The target is the winged helix-turn-helix domain-containing protein, and the binder is a nanobody, numbered sequentially along the chain shown.

Target sequence: MPRNRKTQTDIILELLEQGLKVNPQMALNRCGCFRLAAVIYDLRHKRGYDIKMNKVKSYTGNLYAEYELMPTA
Starting binder sequence: QVQLVESGGGLVQAGDSLRVSCAGSGFNFRIANLGWFRQAPGKEREFVASIDSDGSTDYADSVRGRFTISRDNAESMMYLQMNSLKPEDTAVYYCAATFIRLPGLWRVEEARYWGQGTQVTVSS

In silico complex, binder last:
């Protein structure tokens, strides 16, 4: 495997660091990630990031998760 | 992508003051924790100062009382004001950023992003 390949976790973290709110569609489109909640779990619990989850209603009325990186203080 | 760019280094005499700057781009500057490290020739990179997103600061003992870290979130800038410079302050100064809370003084491996450095030389 190439030594410099970014993981899905790295790509999602970079989006969060830019100040973007990340949802499942964005995770799929940007890095093929089908399991955004698992990535967020790793960021929170293995790497110590403070990530807020909001539930958002789509145009069809379905709820989906949206994640945002929070200030550490 | 994420960039940290230092500027303001130079050659000064012992006892002089100098301000170095770090411009941040490609990330949400307001939520970042920011720091300065330095590396003298033949030595390991060492922590100098940090400023968290809430404005809290920490300093290495060797610079406490002489150096002041600050940030300007509106301009995406971090600064290090260095007063009463000594020849032992001669080093390349690096801007660093992270997005997690670090207990105590930062270790090199805990910084997530680095600038390319600016040279500060203090002659006797």
């Amino acid at each position: 495997m190439p030594r410099n390949r970014k993981t899905q976790t790295d790509i999602i973290l970079e989006l969060l660091e830019q100040g973007l709110k990340v949802n499942p569609q964005m995770a799929l489109n940007r890095c093929g990630c089908f399991r955004l909640a698992a990535v967020i779990y790793d960021l929170r619990h293995k790497r110590g990031y403070d990530i807020k989850m909001n539930k958002v209603k789509s145009y069809t009325g379905n709820l989906y998760a949206e994640y945002e990186l929070m200030p550490t203080a | 992508q994420v960039q940290l760019v230092e500027s303001g280094g130079g050659l000064v005499q012992a006892g002089d003051s100098l301000r170095v700057s770090c411009a941040g781009s490609g990330f949400n500057f307001r939520i970042a924790n920011l720091g300065w490290f330095r590396q003298a020739p033949g030595k390991e990179r060492e922590f100098v100062a940090s400023i968290d997103s809430d404005g809290s600061t920490d300093y290495a003992d060797s610079v406490r009382g002489r150096f002041t870290i600050s940030r300007d979130n509106a301009e995406s800038m971090m600064y290090l004001q260095m007063n009463s410079l000594k020849p032992e302050d001669t080093a390349v100064y690096y801007c660093a950023a992270t997005f997690i809370r670090l207990p105590g003084l930062w270790r090199v491996e805990e910084a997530r992003y680095w600038g390319q450095g600016t040279q500060v030389t203090v002659s006797s």

Nothing here was measured in the laboratory; the structures, the contacts and the effects on binding are all computational predictions.

The first design carried p.Asp54Val/p.Arg101Lys. Flag on p.Asp54Val/p.Arg101Lys: possible affinity gain, by prediction, and the pair became the working design. In the binder's second loop (CDR2), Asp54 had only grazed the target's Ala73, while Val54 rested against it. In the third loop (CDR3), Arg101 had lain against the target's Thr72; Lys101 made only slight contact with Thr72 and Ala73. Removing a charge beside nonpolar Ala73 may have helped, but the edits were not separated.

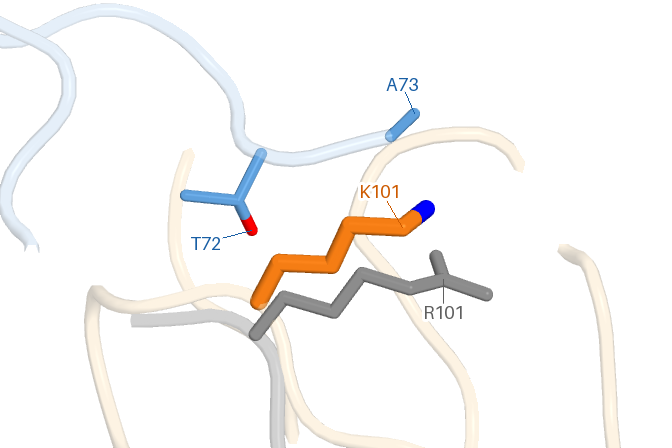
The binder edit p.Arg101Lys beside target residues Thr72 and Ala73, with the old side chain in gray, the new one in orange and the target's residues in blue. Each close-up shows one of several predicted models, with close polar atoms joined by dashes; only those that persist from model to model count as bonds in the text.

Next came p.Ile100Val/p.Arg112Asp, both in CDR3. Relative to the working design, this pair was predicted to weaken the association with the target greatly, so it was dropped. Ile100 had sat against the target's Gly48 and Tyr49. Arg112 had covered Leu13 and Glu17 and formed a salt bridge with Glu17, despite lying near the like-charged Arg47. The model gave no reliable placement for the variant, but an acidic Asp112 would probably repel Glu17 where Arg112 had attracted it.

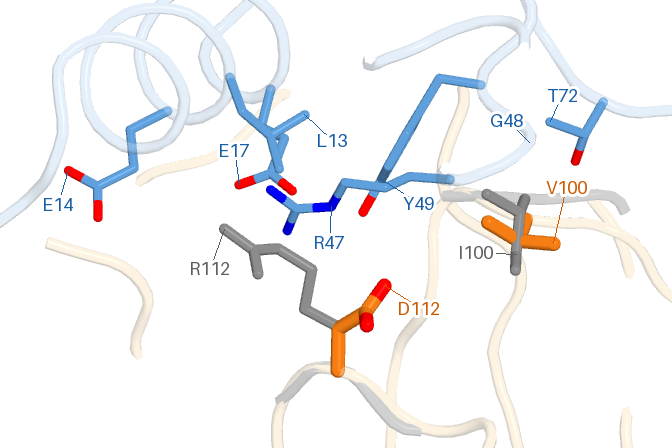
The binder edits p.Arg112Asp and p.Ile100Val, laid onto the earlier design's pose, near target residues Glu17, Arg47, Gly48 and Tyr49.

The following design combined p.Phe27Gln/p.Asp52Glu/p.Arg112Pro/p.Tyr113Arg. Incorporating these four edits was predicted to reduce affinity greatly, and the working design stood. Phe27, in the first loop (CDR1), had lightly touched the target's Glu17 and Gln18, and Asp52 in CDR2 had brushed Ala73. Tyr113 had lain against Glu17 and hydrogen-bonded to it, next to the Arg112 salt bridge. The new complex could not be placed with confidence. Pro112 has no charge to offer Glu17, a likely part of the loss, though four edits at once leave the blame shared.

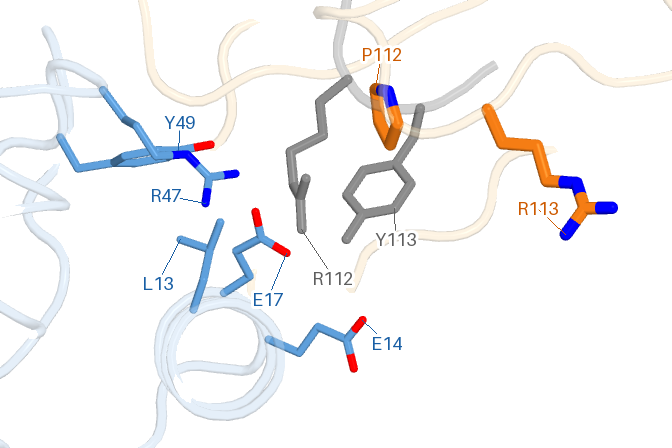
The binder edits p.Arg112Pro and p.Tyr113Arg, laid onto the earlier design's pose, near target residues Leu13, Glu17 and Arg47.

Then p.Asn28Val/p.Ser53Asp was tried. If this pair is introduced, the predicted verdict for binding is severe impairment, and it was not kept. Asn28 in CDR1 had shared a backbone-to-backbone hydrogen bond with the target's Glu17 and rested on Gly19. Ser53 in CDR2 had lightly touched Pro71, Thr72 and Ala73. With no dependable pose, the fate of those contacts is unknown. One possible factor is that Asp53 would bring a negative charge to target neighbors that offer no positive partner.

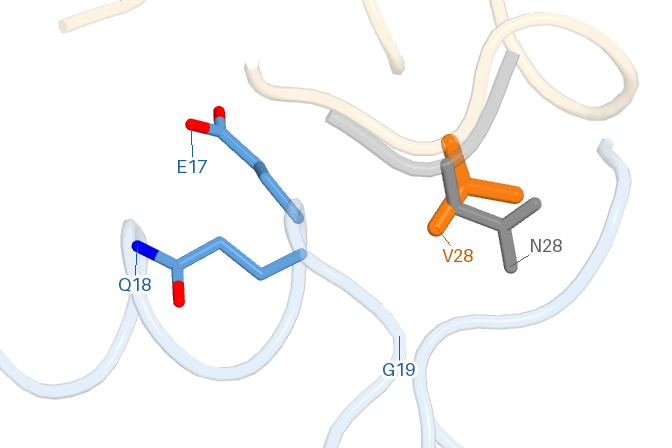
The binder edit p.Asn28Val near target residues Glu17, Gln18 and Gly19.

The next design held p.Phe27Tyr/p.Arg112Leu. Next to the working design, this variant was predicted to bind the target far worse, and it was set aside. Phe27 had made only slight contact with the target's Glu17 and Gln18, whereas Arg112 had held the salt bridge with Glu17. The variant's position on the target was too uncertain to read contacts from. Leu112 could still offer a greasy surface to Leu13, but it cannot pair with the charge of Glu17, which may explain some of the drop.

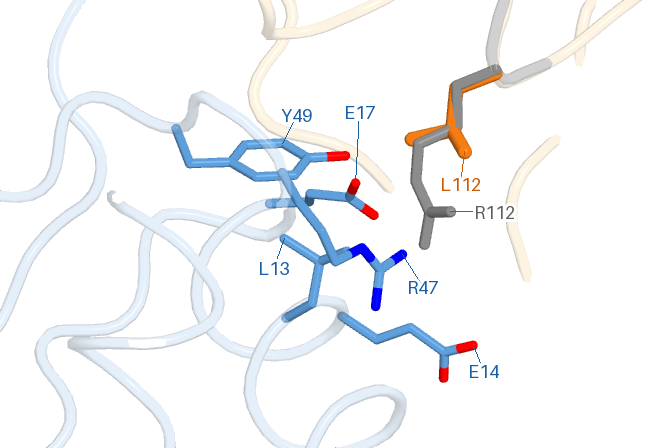
The binder edit p.Arg112Leu, laid onto the earlier design's pose, near target residues Leu13, Glu17 and Arg47.

After that came p.Arg112Ser/p.Tyr113Arg. As a variant of the working design, it was predicted to be a much weaker binder of the target, and the working design was unchanged. The edits replaced two neighbors that had both engaged Glu17, Arg112 through charge and Tyr113 through a hydrogen bond and surface contact. No trustworthy arrangement emerged for the new pair. Arg113 restored a positive charge one position along, and the prediction suggests that this did not make up for losing the original pair.

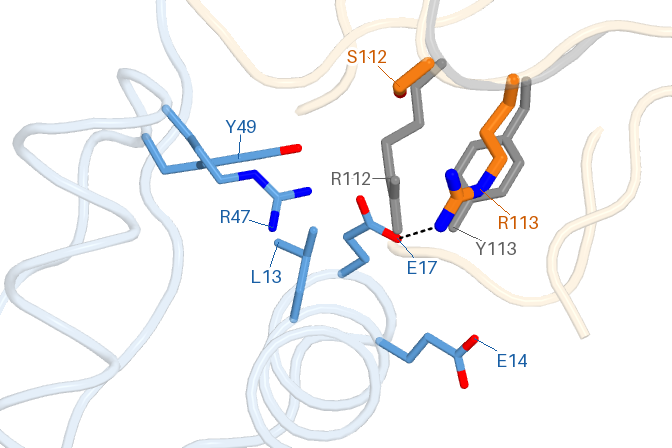
The binder edits p.Arg112Ser and p.Tyr113Arg near target residues Glu17, Arg47 and Tyr49.

A further design paired p.Gly26Glu/p.Arg112Asn. Flag on p.Gly26Glu/p.Arg112Asn: possible affinity loss, predicted to be large, and neither edit was carried forward. Gly26 in CDR1 had barely met the target's Gln18, and Arg112 had been bound to Glu17 as before. The model left the variant without a firm pose. Asn112 is polar but uncharged, so it could not replace the salt bridge, and Glu26 added a negative charge in the neighborhood of Glu17. Either change may have hurt.

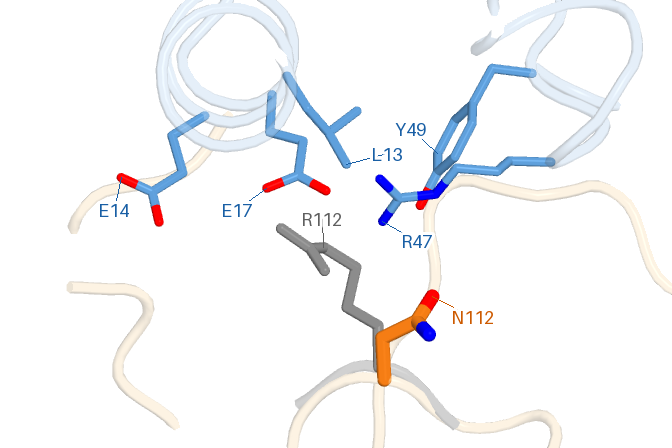
The binder edit p.Arg112Asn, laid onto the earlier design's pose, near target residues Leu13, Glu17 and Arg47.

Next was p.Val54Gly/p.Ile100Leu. Relative to the working design, this pair was predicted to strengthen the association with the target greatly, and it became the new working design. Gly54 kept only a faint touch on Ala73, and Leu100 met the same target residues as Ile100, Gly48 and Tyr49. The clearer change was in CDR1, where the backbones of Ile31 and Ala32 gained hydrogen bonds to Thr72 while Asn33 lost its own. A smaller residue at 54 and a differently branched one at 100 may have let the loops settle better, but the contacts do not show which edit mattered.

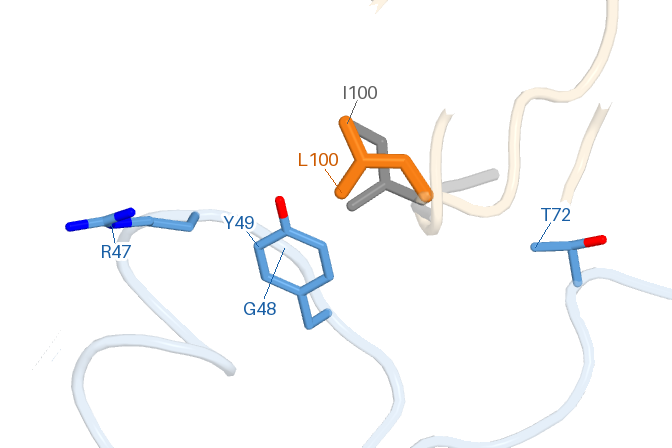
The binder edit p.Ile100Leu near target residues Gly48, Tyr49 and Thr72.

The following design carried p.Asn28Asp/p.Asn33Thr/p.Trp106Phe/p.Val108Pro. Incorporating these edits was predicted to boost affinity, and all four were carried forward. Asp28 kept the backbone pairing with the target's Glu17 and the contact with Gly19, and added contact with Gln18. Thr33 kept its backbone hydrogen bond to Thr72 and added one from its side chain, while Ser53 also gained a hydrogen bond to Thr72. Some backbone hydrogen bonds from Ile31 and Ala32 were lost. Residues 106 and 108, in CDR3, had no steady target contact before or after. The added polar contacts around Thr72 are a plausible source of the gain.

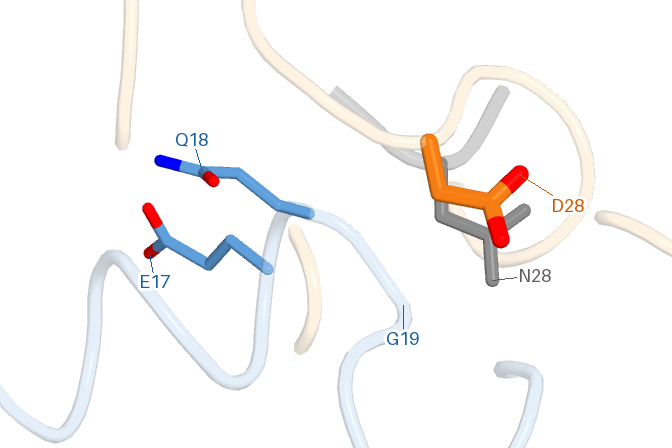
The binder edit p.Asn28Asp near target residues Glu17, Gln18 and Gly19.

Then came p.Asp28Ser/p.Thr33Ser/p.Arg112Tyr/p.Tyr113Gln. If these edits are introduced, the predicted verdict for binding is severe impairment, and they were dropped. Ser33 kept every contact Thr33 had made with Thr72. Ser28 kept the backbone pairing with Glu17 but no longer covered Gln18 and Gly19. Tyr112 reached Glu17 with a hydrogen bond instead of a salt bridge, and Gln113 lost touch with the target. The weakened hold on Glu17 is the likeliest reason, since an uncharged tyrosine cannot replace arginine's charge.

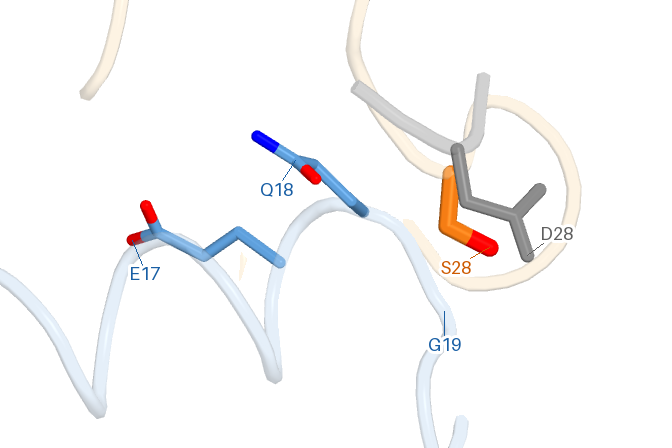
The binder edit p.Asp28Ser near target residues Glu17, Gln18 and Gly19.

The next design combined p.Phe99Asn/p.Arg112Tyr, both in CDR3. Next to the working design, it was predicted to bind the target far worse, and it went no further. Phe99 had lain across the target's Glu17, Tyr49 and Leu69, and Arg112 had paired with Glu17. The variant found no convincing pose. Asn99 is smaller and polar, so it would be a poor substitute for an aromatic ring beside Tyr49 and Leu69, though the loss of Arg112 may count as much.

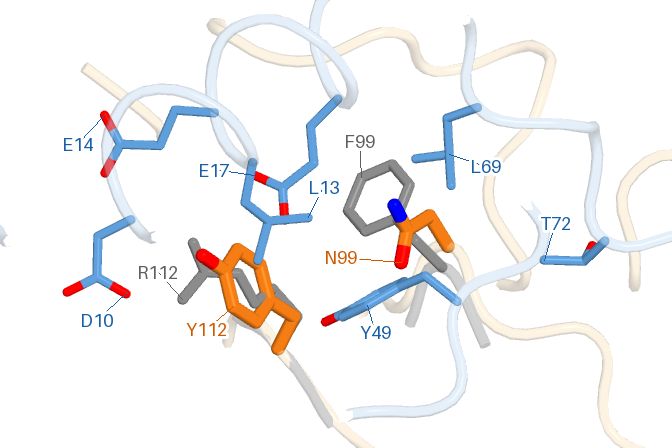
The binder edits p.Arg112Tyr and p.Phe99Asn, laid onto the earlier design's pose, near target residues Glu17, Tyr49 and Leu69.

Next was p.Asp28Ile/p.Arg112His. As a variant of the working design, it was predicted to be a weaker binder of the target, and the working design was retained. Ile28 kept all of Asp28's listed contacts with Glu17, Gln18 and Gly19. His112 shifted onto Leu13 and made a hydrogen bond to Glu17 where the salt bridge had been. That points toward position 112, as histidine usually carries less positive charge than arginine, but the edits were never tested apart.

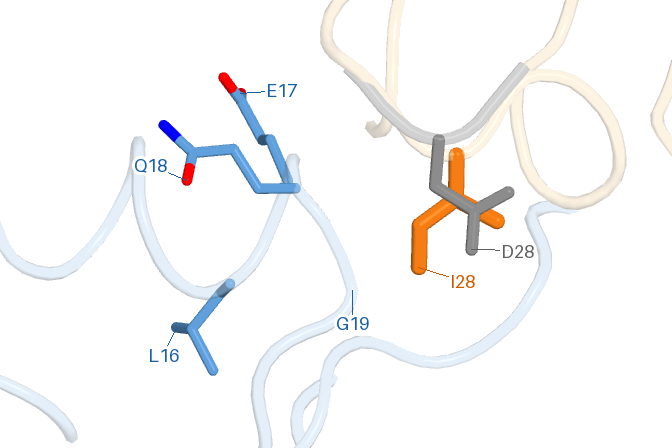
The binder edit p.Asp28Ile near target residues Leu16, Glu17, Gln18 and Gly19.

A CDR2 design followed, with p.Asp52Thr/p.Ser53Lys. Flag on p.Asp52Thr/p.Ser53Lys: possible affinity loss, again predicted to be large, and the pair was rejected. Asp52 had rested on the target's Ala73, but Thr52 made no steady contact. Ser53 had formed several hydrogen bonds with Thr72 and Ala73; Lys53 kept only one, to the backbone of Met70. CDR1 suffered too, with Ile31 and Thr33 losing backbone hydrogen bonds to Thr72. The long, charged lysine probably did not fit where the small serine had.

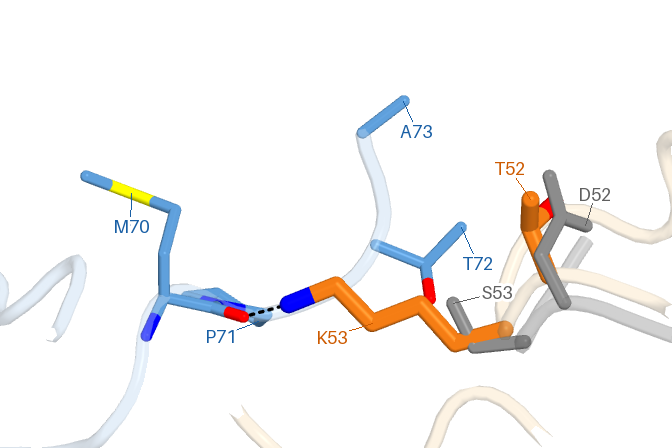
The binder edits p.Ser53Lys and p.Asp52Thr near target residues Met70, Pro71, Thr72 and Ala73.

The next design held p.Gly54Ile/p.Arg112Tyr. Relative to the working design, it was predicted to weaken the association with the target greatly, and neither edit was kept. Gly54 had barely met Ala73, and Arg112 had held its salt bridge with Glu17. The model could not place the variant securely. Tyr112 again gave up the positive charge facing Glu17, and Ile54 put bulk where glycine had none; either could have contributed.

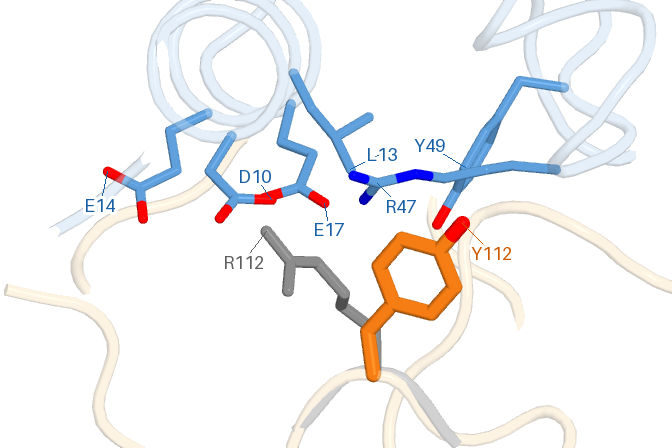
The binder edit p.Arg112Tyr, laid onto the earlier design's pose, near target residues Leu13, Glu17 and Arg47.

Then p.Asp52Glu/p.Leu100Phe was tried. Incorporating this pair was predicted to reduce affinity greatly, so the working design remained. Both new side chains met the same target residues as the old ones, Glu52 on Ala73 and Phe100 on Gly48 and Tyr49. The damage appeared next door, where Lys101 lost its salt bridge with the target's Asp50 and its contact with Thr72. The larger phenylalanine may have disturbed its neighbor.

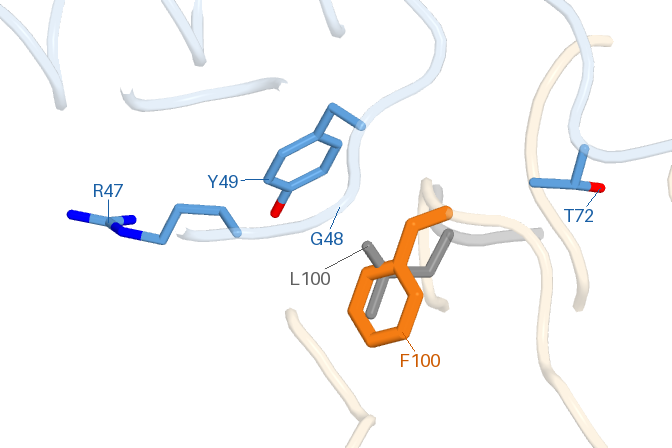
The binder edit p.Leu100Phe near target residues Gly48, Tyr49 and Thr72.

The following design joined p.Thr33Pro/p.Asp52Glu. If this pair is introduced, the predicted verdict for binding is severe impairment, and it was discarded. Glu52 stayed on Ala73 and even gained a hydrogen bond to Thr72. Pro33 still lay against Thr72 but lost both of Thr33's hydrogen bonds to it, and Ile31 and Ser53 lost backbone hydrogen bonds there as well. Proline has no hydroxyl and is rigid, which probably outweighed the one new bond.

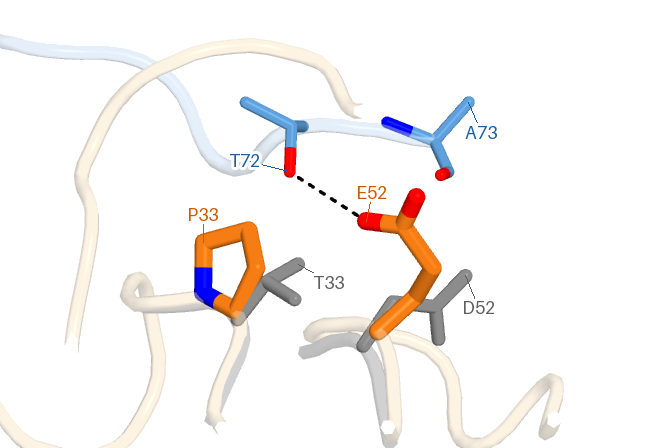
The binder edits p.Asp52Glu and p.Thr33Pro near target residues Thr72 and Ala73.

Next came p.Gly26Leu/p.Asp28Thr/p.Leu100Ile/p.Tyr113Phe. Next to the working design, this variant was predicted to bind the target far worse, and it was not adopted. Ile100 kept the contacts with Gly48 and Tyr49. Thr28 lost the backbone pairing with Glu17 and all steady contact, while Phe113, lacking tyrosine's hydroxyl, lost its hydrogen bond to Glu17. Phe27 swung onto Gln18, Gly19 and Leu69, but that new greasy contact apparently did not repay the lost polar ones.

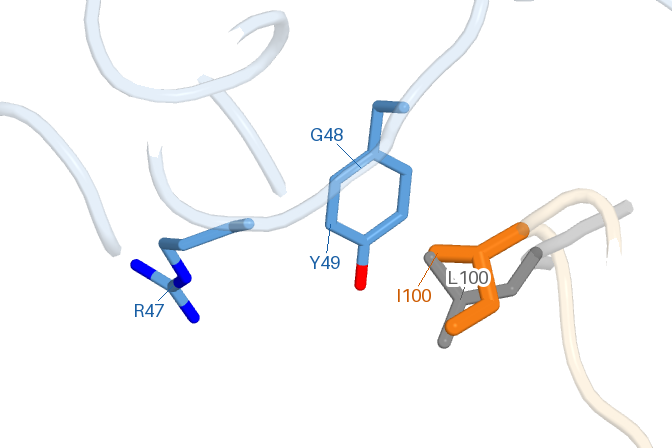
The binder edit p.Leu100Ile near target residues Arg47, Gly48 and Tyr49.

The design after that carried p.Asp28Leu/p.Leu100Phe. As a variant of the working design, it was predicted to be a weaker binder of the target, and the working design was left as it stood. Leu28 kept the backbone pairing with Glu17 and the contact with Gly19 but lost Gln18. Phe100 held Tyr49 but not Gly48, and Lys101 again lost Asp50 and Thr72. The bulk of Phe100 is a reasonable suspect, since the same loss at Lys101 accompanied it earlier.

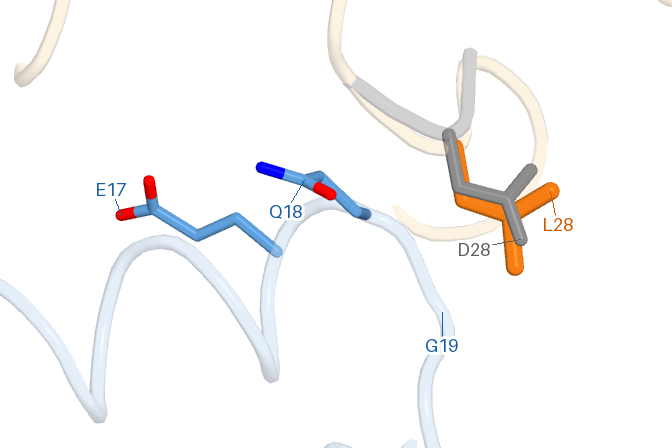
The binder edit p.Asp28Leu near target residues Glu17, Gln18 and Gly19.

That was the last design, and the best overall was the working design that had gained p.Asn28Asp/p.Asn33Thr/p.Trp106Phe/p.Val108Pro. It also carried p.Asp54Gly, p.Ile100Leu and p.Arg101Lys, and was predicted to bind far better than the starting nanobody.

Final binder sequence: QVQLVESGGGLVQAGDSLRVSCAGSGFDFRIATLGWFRQAPGKEREFVASIDSGGSTDYADSVRGRFTISRDNAESMMYLQMNSLKPEDTAVYYCAATFLKLPGLFRPEEARYWGQGTQVTVSS

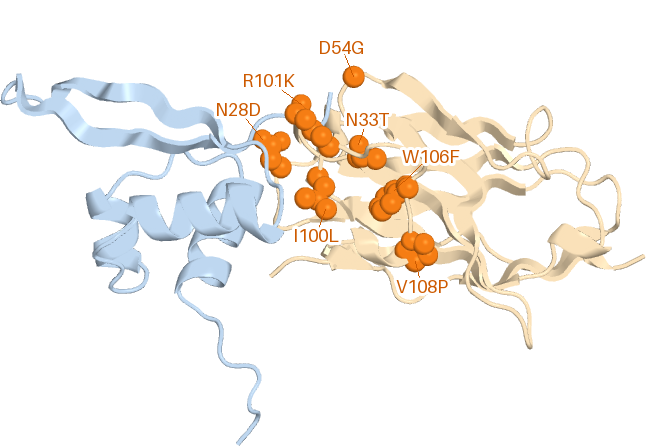
The whole final complex, with the target in pale blue, the binder in pale orange and the side chains that differ from the start shown as orange spheres.

The predictions favor a binder that meets this target with all three loops. In CDR3, they favor a positive charge at 112 facing the target's Glu17. Every replacement of Arg112 fared worse, whether acidic, greasy, small, polar or aromatic, although each came with another edit and lysine was never tried. Tyr113 supports the same spot, and none of its replacements helped. Phe99 offers an aromatic surface to Tyr49 and Leu69, with only one replacement tested. Leu100 suits Gly48 and Tyr49; phenylalanine there twice coincided with Lys101 losing its salt bridge with Asp50, so bulk at 100 is best avoided.

Around the target's Thr72 and Ala73, the predictions favor small side chains that can hydrogen-bond: threonine at 33 and serine at 53. Proline at 33 and lysine or aspartate at 53 all appeared in losing designs. Asp52 is worth keeping, since neither threonine nor glutamate brought a gain, and glycine at 54 looks safer than isoleucine. At 28, aspartate belonged to the best design, but the backbone pairing with Glu17 survived several other residues there, so the side chain's own share remains unsettled.